# Side-chain replacements in a minibinder for an AraC-family regulator

The binder covers a surface of short helices and loops on a bacterial helix-turn-helix transcriptional regulator of the AraC family, where nonpolar side chains lie among charged and polar groups. All structures are computed, and the effect of each replacement is inferred from them rather than measured.

Target sequence: METRKLEKIRALVGEVSEEQLKYVDCFVGDGIGLFIPAVGPCLYAITRDHSHPAYSFVLTFDDKGNFQAKGKNITPAPGEVVAIDPGSLHHEVPGQEQSRYIAILISHTLHDREARQYDLAGKAYDFHRFFPGPELINLLKEFMTEHEAGLPGGEAVLAAVSIRITHSILRAAHGVNSSAPHISNRIEINRVVEYLHRRYGEKVTVDKMATVAAMSPSHFSRVFRKETGLSPMNYLIDLRLAKARRLLVSGETCVTSVALRCGFASHSHFTDTFRKRFGCPPSDVMTTVKAG

Starting binder, 88 residues: MSLEEKKERIRKILKENPDAVEELEKEGKIKFVMLIGPMLLFLLEDGEVWFFVPRKKMFDKVSFLKKEDFEDLAERYGGSFPIEEALE

Predicted starting complex, target first:
């Protein structure tokens, strides 16, 4: 791990070694960090009570999250954020299955600077629970993607996204966001979107998507289209095509293999749909076969 | 989960993953094992702690955990077992 990256992590997390972070995916910018356990429970988080110099906002995706702080068990609902003040002792309680979550740490400096606009001086979160705004998941993905890309201007982009993440959290935490039913539907739809991004290469049905959203199939299809602009299956097809194009541009030479890996059952359907979406056949974006 | 249920679950995991035990024995003599969430922690005779995650077929040394940390985790999360009992 780069020395500069570790310094940014320590400013948020506190004293921690590279070994303690070995199995945690870390995405860090100036004043903000995203931390995702990659292999089983985070042993650092479950060993004993700990605290951080930063604010912590733990977004749990499943119903398996369990945290303990002095005399309280905190079991967030799927999609719920738990807000933890700097210096607050807590630890994760391991269940039989791994909880899937993102810990969003925001420095005291960044948080409090931006929070002035909310007239919130001196109010602690005290493990306050809330559902995030509809944009938060996409902002987190944008942050992680930019962090990994290493492109020119990346630090400036990360800084801008960090401010957007901070305000998204502040608005949701303090109730200046949209109505709860609309926000709830967006979170459920974003959970399906996240599921699709991980499972697009497998067989995926609208019934399964609806189950992930905890909705009936007909209700799910209407809400999904309202929130994303596409039907669930058209969204999945578009995602598969984008992934397939990336593989072909990057040097994959077998169209049939790319189609199958991206979840298309028919080469001809893939080719026709690809042409409709991109204006050219898959062969036009491939790296050419080397001439003898 | 009862103590006996945890022991039986550990036995099942080890039976399904005999290569993990064999590989870890090359690092040192295993003394104790515990189930913590979806993974196993092992305490070796020299005080080293190792983890194993069955679903990922992955194990590694945990140098920041000492014997005392293993014992504290065992007390909090349902006990540890001599490896001999877990391998029955």
């Amino acid at each position: 791990m780069e020395t500069r990256k570790l310094e940014k992590i320590r400013a948020l997390v506190g004293e921690v070694s590279e070994e303690q972070l070995k199995y945690v995916d870390c995405f860090v910018g100036d004043g903000i960090g995203l931390f995702i356990p990659a292999v089983g429970p985070c042993l650092y988080a479950i060993t004993r009570d700990h605290s951080h110099p930063a604010y912590s906002f733990v977004l749990t995706f499943d119903d398996k999250g369990n945290f303990q702080a002095k005399g309280k068990n905190i079991t967030p609902a799927p999609g719920e954020v738990v807000a933890i003040d700097p210096g607050s002792l807590h630890h994760e309680v391991p269940g039989q299955e791994q909880s899937r979550y993102i810990a969003i740490l925001i420095s005291h400096t960044l948080h409090d600077r931006e929070a002035r606009q909310y007239d919130l001086a001196g109010k602690a979160y005290d493990f306050h629970r809330f559902f995030p705004g509809p944009e938060l998941i996409n902002l987190l993905k944008e942050f992680m993607t930019e962090h990994e890309a290493g492109l020119p201007g990346g630090e400036a982009v990360l800084a801008a996204v960090s401010i957007r993440i901070t305000h998204s959290i502040l608005r949701a935490a303090h109730g200046v966001n949209s109505s709860a039913p609309h926000i709830s539907n967006r979170i459920e739809i974003n959970r399906v979107v996240e599921y699709l991004h991980r499972r697009y290469g497998e067989k995926v049905t609208v019934d399964k998507m609806a189950t992930v959203a905890a909705m009936s199939p007909s209700h799910f299809s209407r809400v999904f289209r309202k929130e994303t602009g596409l039907s669930p299956m058209n969204y999945l097809i578009d995602l598969r095509l984008a992934k397939a194009r990336r593989l072909l541009v990057s040097g994959e030479t077998c169209v049939t293999s790319v189609a199958l890996r991206c979840g298309f059952a028919s080469h001809s359907h893939f080719t026709d749909t690809f042409r409709k979406r991109f204006g050219c056949p898959p062969s036009d974006v491939m790296t050419t076969v080397k001439a003898g | 989960m009862s103590l006996e249920e945890k022991k039986e679950r550990i036995r099942k995991i080890l039976k399904e993953n005999p290569d993990a035990v064999e590989e870890l024995e090359k690092e040192g003599k295993i003394k104790f094992v515990m189930l913590i969430g979806p993974m196993l922690l092992f305490l070796l005779e020299d005080g080293e702690v190792w983890f194993f995650v069955p679903r990922k077929k992955m194990f590694d040394k945990v140098s920041f955990l000492k014997k005392e940390d293993f014992e504290d985790l065992a007390e909090r999360y349902g006990g540890s077992f001599p490896i001999e009992e877990a391998l029955e």

Each mutant is compared with the parent sequence, the best design up to that point. Replacements are carried forward only when they improve on it.

## Loop contacts

With P38→E, the binder is predicted to grip the target about as well as before. The proline, in a binder loop, rests against target P41 and Q98. Glutamate gives up P41 but hydrogen-bonds to the Q98 backbone, apparently an even trade.

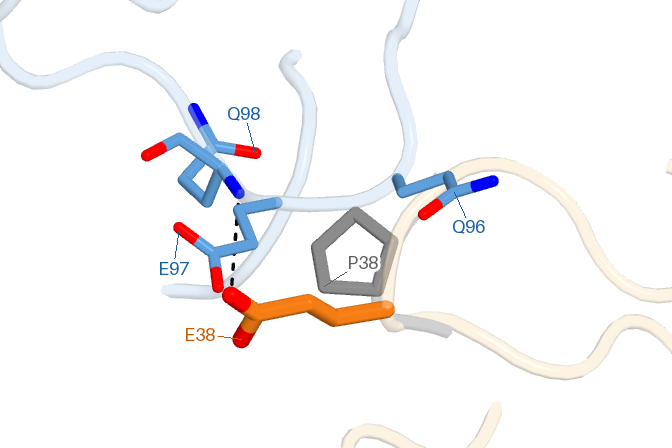
P38→E beside target Q96, E97 and Q98, with the old side chain in gray, the new one in orange and target residues in blue. The close-ups each come from a single predicted structure, whose polar contacts are dashed; some don't hold up in repeat predictions, and the text doesn't count them.

Under K56→V + F64→Y, predicted binding is better, and this mutant becomes the parent sequence. Both positions lie in binder loops. Residue 56 exchanges a hydrogen bond to the backbone of target A38 for one from its own backbone to target R261, while residue 64 keeps target E19 and Q20 but leaves L43. Binder R55 also gains a hydrogen bond to the target V39 backbone, and binder L73 meets target T47. Neither replacement can be credited alone.

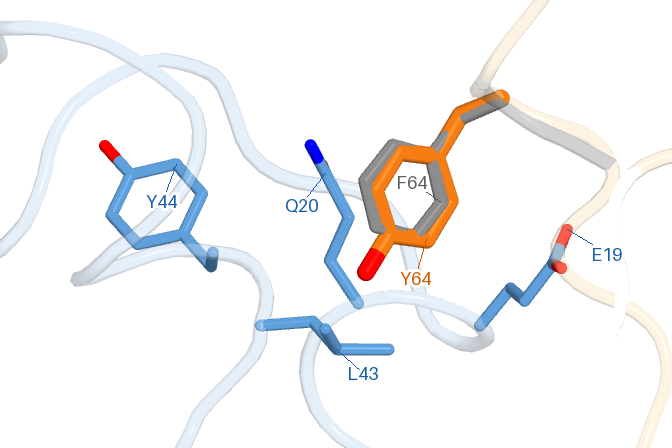
F64→Y with target E19, Q20, L43 and Y44, the old binder superimposed on the new pose.

## The fourth strand and third helix

The predicted effect of M58→F on binding is detrimental. Methionine on the binder's fourth strand touches target Y23 and V39, whereas phenylalanine reaches only Y23. A flexible chain may bridge the pair more readily than a rigid ring.

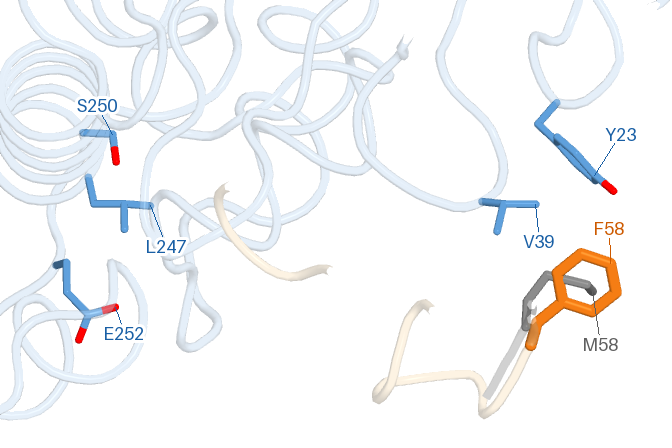
M58→F among target Y23, V39, L247 and E252.

The Y77→Q mutant is expected to bind about as strongly as the parent sequence. Tyrosine on the binder's third helix lies against target P94 and hydrogen-bonds to the target I46 backbone. Glutamine retains only the P94 contact, suggesting that this hydrogen bond contributes little.

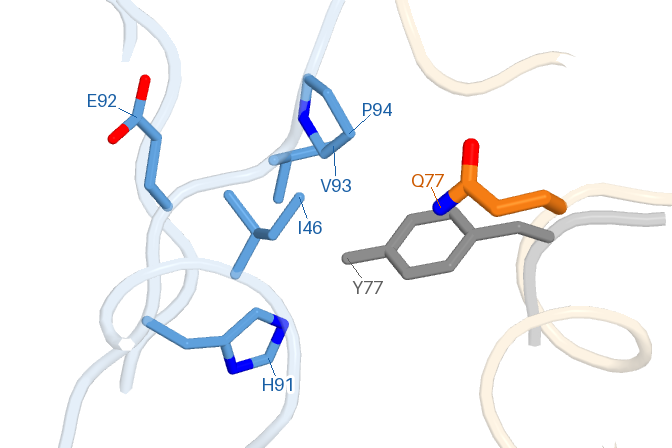
Y77→Q near target I46, H91, V93 and P94.

Relative to the parent sequence, L73→A weakens the modelled association. Leucine on the same helix reaches target T47, but the shorter alanine makes no lasting contact. Binder R76 also loses its hydrogen bond to the target I46 backbone, so the leucine may help seat this helix.

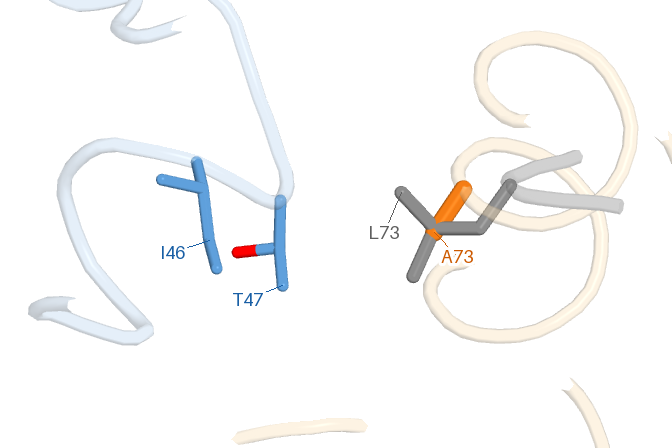
L73→A opposite target I46 and T47.

With D60→M, the computed grip on the target is far worse. Aspartate on the fourth strand forms a salt bridge with target K22 and both touches and hydrogen-bonds to target Y23. The mutant cannot be placed reliably on the target, plausibly because uncharged methionine cannot supply these polar interactions.

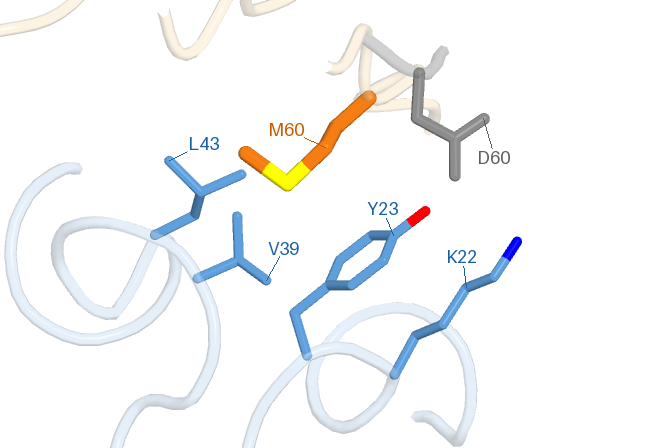
D60→M with target K22, Y23, V39 and L43.

## Contacts around target E19 and L43

Under Y64→L + R76→E, predicted binding is far worse. In the parent sequence, loop residue Y64 lies against target E19 and Q20, and R76 on the third helix hydrogen-bonds to the backbone of target I46 and T47. Leucine removes the aromatic ring, and glutamate cannot donate to backbone carbonyls as arginine does. No dependable bound arrangement emerges, and either replacement or both could be responsible.

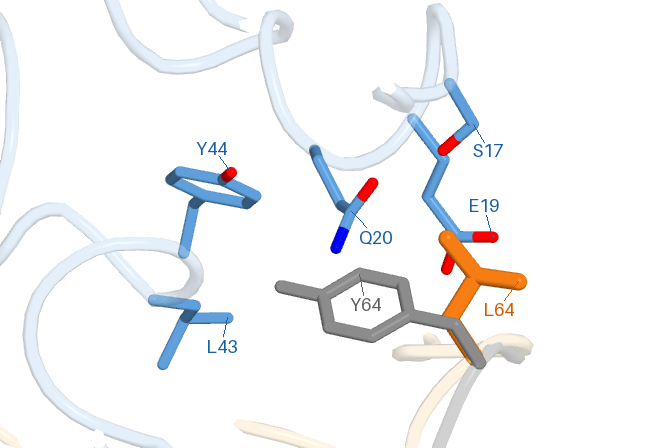
Y64→L near target E19, Q20, L43 and Y44.

The effect of S63→R on modelled binding is unfavorable. This binder loop position hydrogen-bonds through its backbone to target E19, whereas arginine merely rests against it. Binder R55 also loses its bond to the target V39 backbone. These losses appear to outweigh a new contact from binder L41 to target L43 and a hydrogen bond from binder Y64 to the target Y44 backbone.

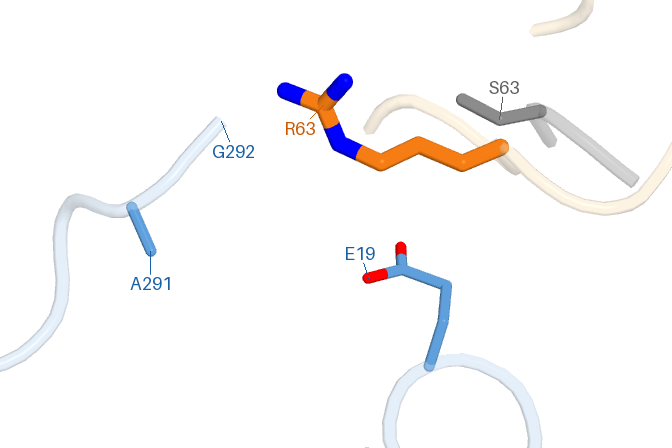
S63→R with target E19, A291 and G292.

The M39→W mutant is predicted to bind about as strongly as the parent sequence. Methionine on the second strand touches target P41 and L43, while the larger tryptophan covers P41, I46 and Q98. Binder F51 and V56 gain contacts with target P41 and V39, respectively, but binder P38 leaves P41 and binder R55 loses its bond to V39. The gains and losses seem to cancel.

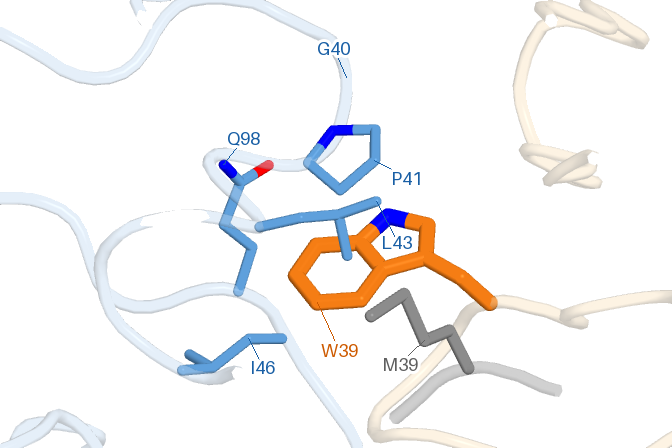
M39→W among target P41, L43, I46 and Q98.

Relative to the parent sequence, L65→V strengthens the predicted association and is carried forward. Leucine in this binder loop rests on target T47, whereas valine only grazes L43 and T47. The smaller side chain may let its neighbors settle, since binder L41 now meets target L43 and binder D69 meets target T47. In exchange, binder I36 and R76 lose their interactions with target I46.

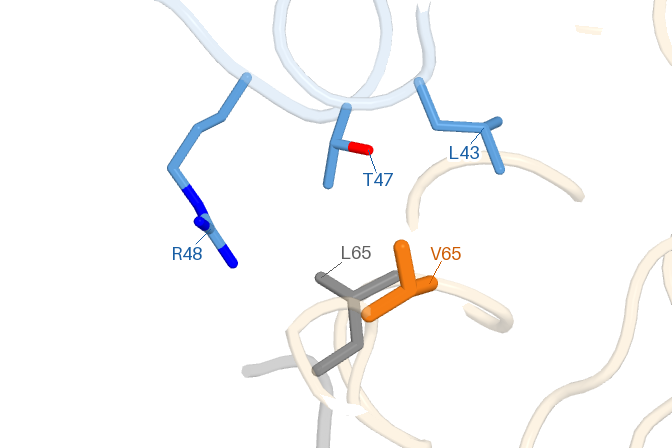
L65→V beside target L43, T47 and R48.

## The target loop around Q96

With P38→G, the binder is predicted to grip the target better, and the mutant becomes the parent sequence. Proline's packing against target P41, E97 and Q98 gives way to a backbone-to-backbone hydrogen bond with target Q96. Binder G37 pairs similarly with target G95 and Q98, and binder R9 bonds to the Q96 backbone. Because glutamate here brought no gain in the starting design, glycine's flexibility is a likelier explanation than removal of proline alone.

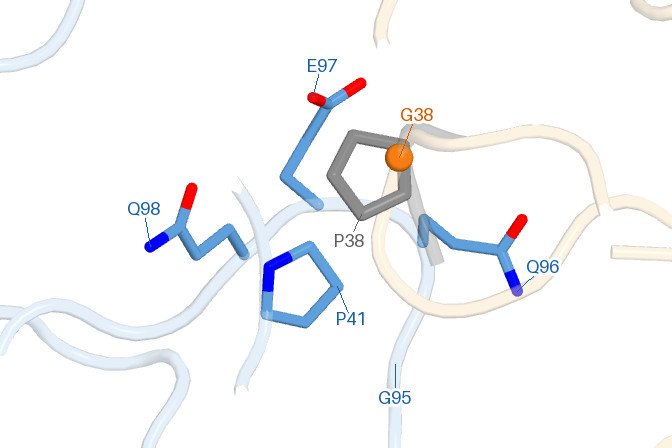
P38→G alongside target P41, G95, Q96, E97 and Q98.

## The second and third strands

Under L41→K, computed binding is far worse. Leucine on the binder's second strand lies against target L43, and with lysine the binder has no well-defined placement. The likely cost is putting a charge into a nonpolar contact.

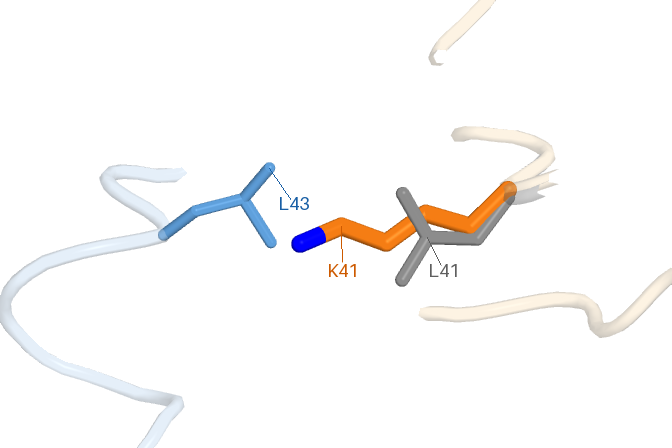
L41→K beside target L43, with the mutant superimposed on the earlier design's pose.

The predicted effect of F51→S on binding is severely detrimental. Phenylalanine on the third strand contacts target Y23, while the small, polar serine makes no persistent contact. A new hydrogen bond from binder S63 to target E19 apparently cannot make up for the missing ring.

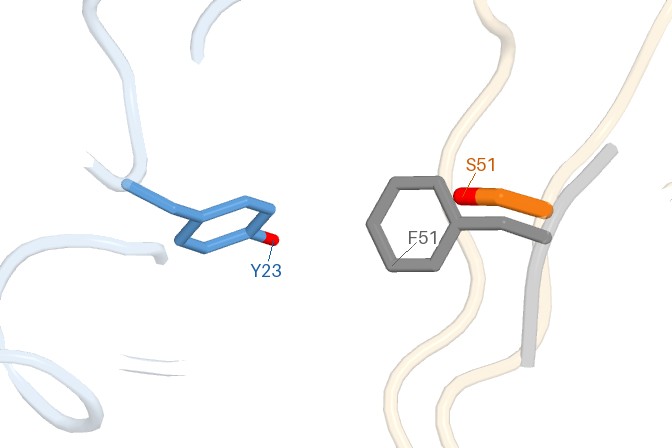
F51→S opposite target Y23.

## Contacts with target Y200 and R48

The R55→Y mutant is expected to bind far less strongly. In the current parent sequence, this loop arginine lies against target Y200 and hydrogen-bonds to it. Tyrosine only brushes target Q98, Y200 and R261, and binder M58 loses contact with target E252. Arginine's reach and hydrogen-bond donors probably suit this site better.

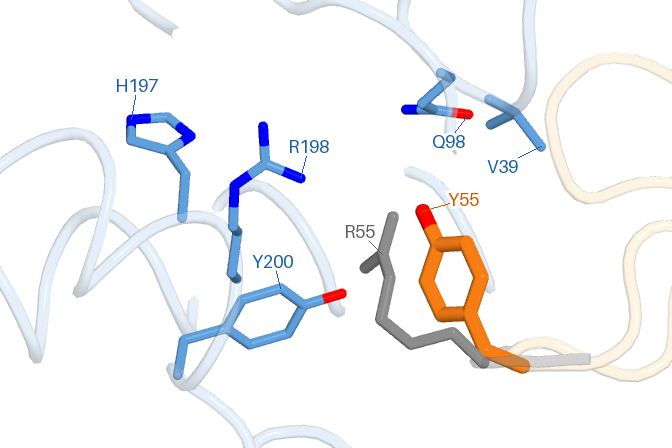
R55→Y near target V39, Q98, H197, R198 and Y200.

Relative to the parent sequence, D69→Q weakens the computed association. Aspartate on the third helix touches target T47 and forms a salt bridge with target R48. Neutral glutamine holds neither, suggesting that the charge matters. Binder M58 and V65 also lose their respective contacts with target E252 and L43.

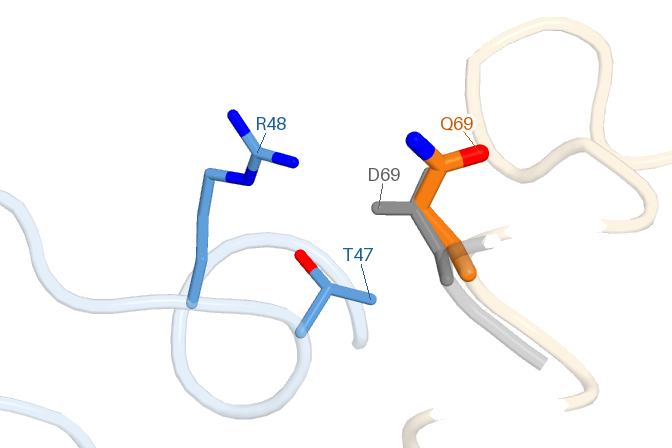
D69→Q beside target T47 and R48.

## The interface as a whole

The best design carries P38→G + K56→V + F64→Y + L65→V. It is predicted to bind far better than the starting binder, with a confidently modelled interface.

Final binder: MSLEEKKERIRKILKENPDAVEELEKEGKIKFVMLIGGMLLFLLEDGEVWFFVPRVKMFDKVSYVKKEDFEDLAERYGGSFPIEEALE

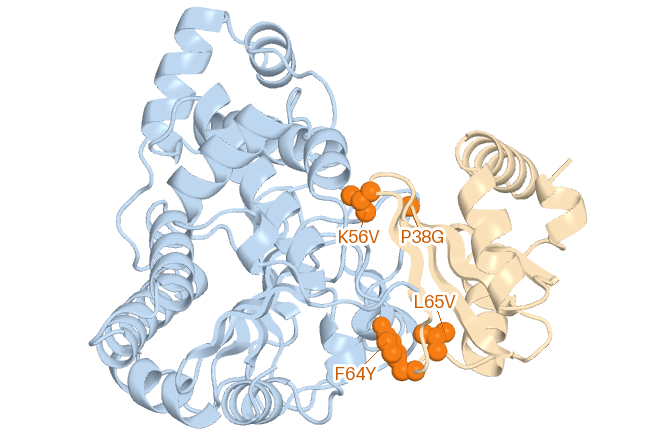
The final complex, with the target in pale blue, the binder in pale orange and side chains that differ from the start as orange spheres.

The predictions favor a binder whose strands present a nonpolar face: leucine at 41 against target L43, an aromatic ring at 51 against target Y23, and flexible methionine at 58 across target Y23 and V39. Around this face they favor specific polar partners, with binder aspartates 60 and 69 meeting target K22 and R48, and binder R55 reaching target Y200.

In the binder's loops, they favor glycine at 38 for backbone pairing, serine over arginine at 63, and valine over leucine at 65. Binder V56 and Y64 are supported only as a pair, and the role of binder R76 is not isolated. Binder positions 39 and 77 tolerate tryptophan and glutamine, respectively.

The predictions argue against a lysine at binder position 41, small side chains at 51 or 73, aromatic rings at 55 or 58, neutral replacements for either aspartate, and Y64→L + R76→E together.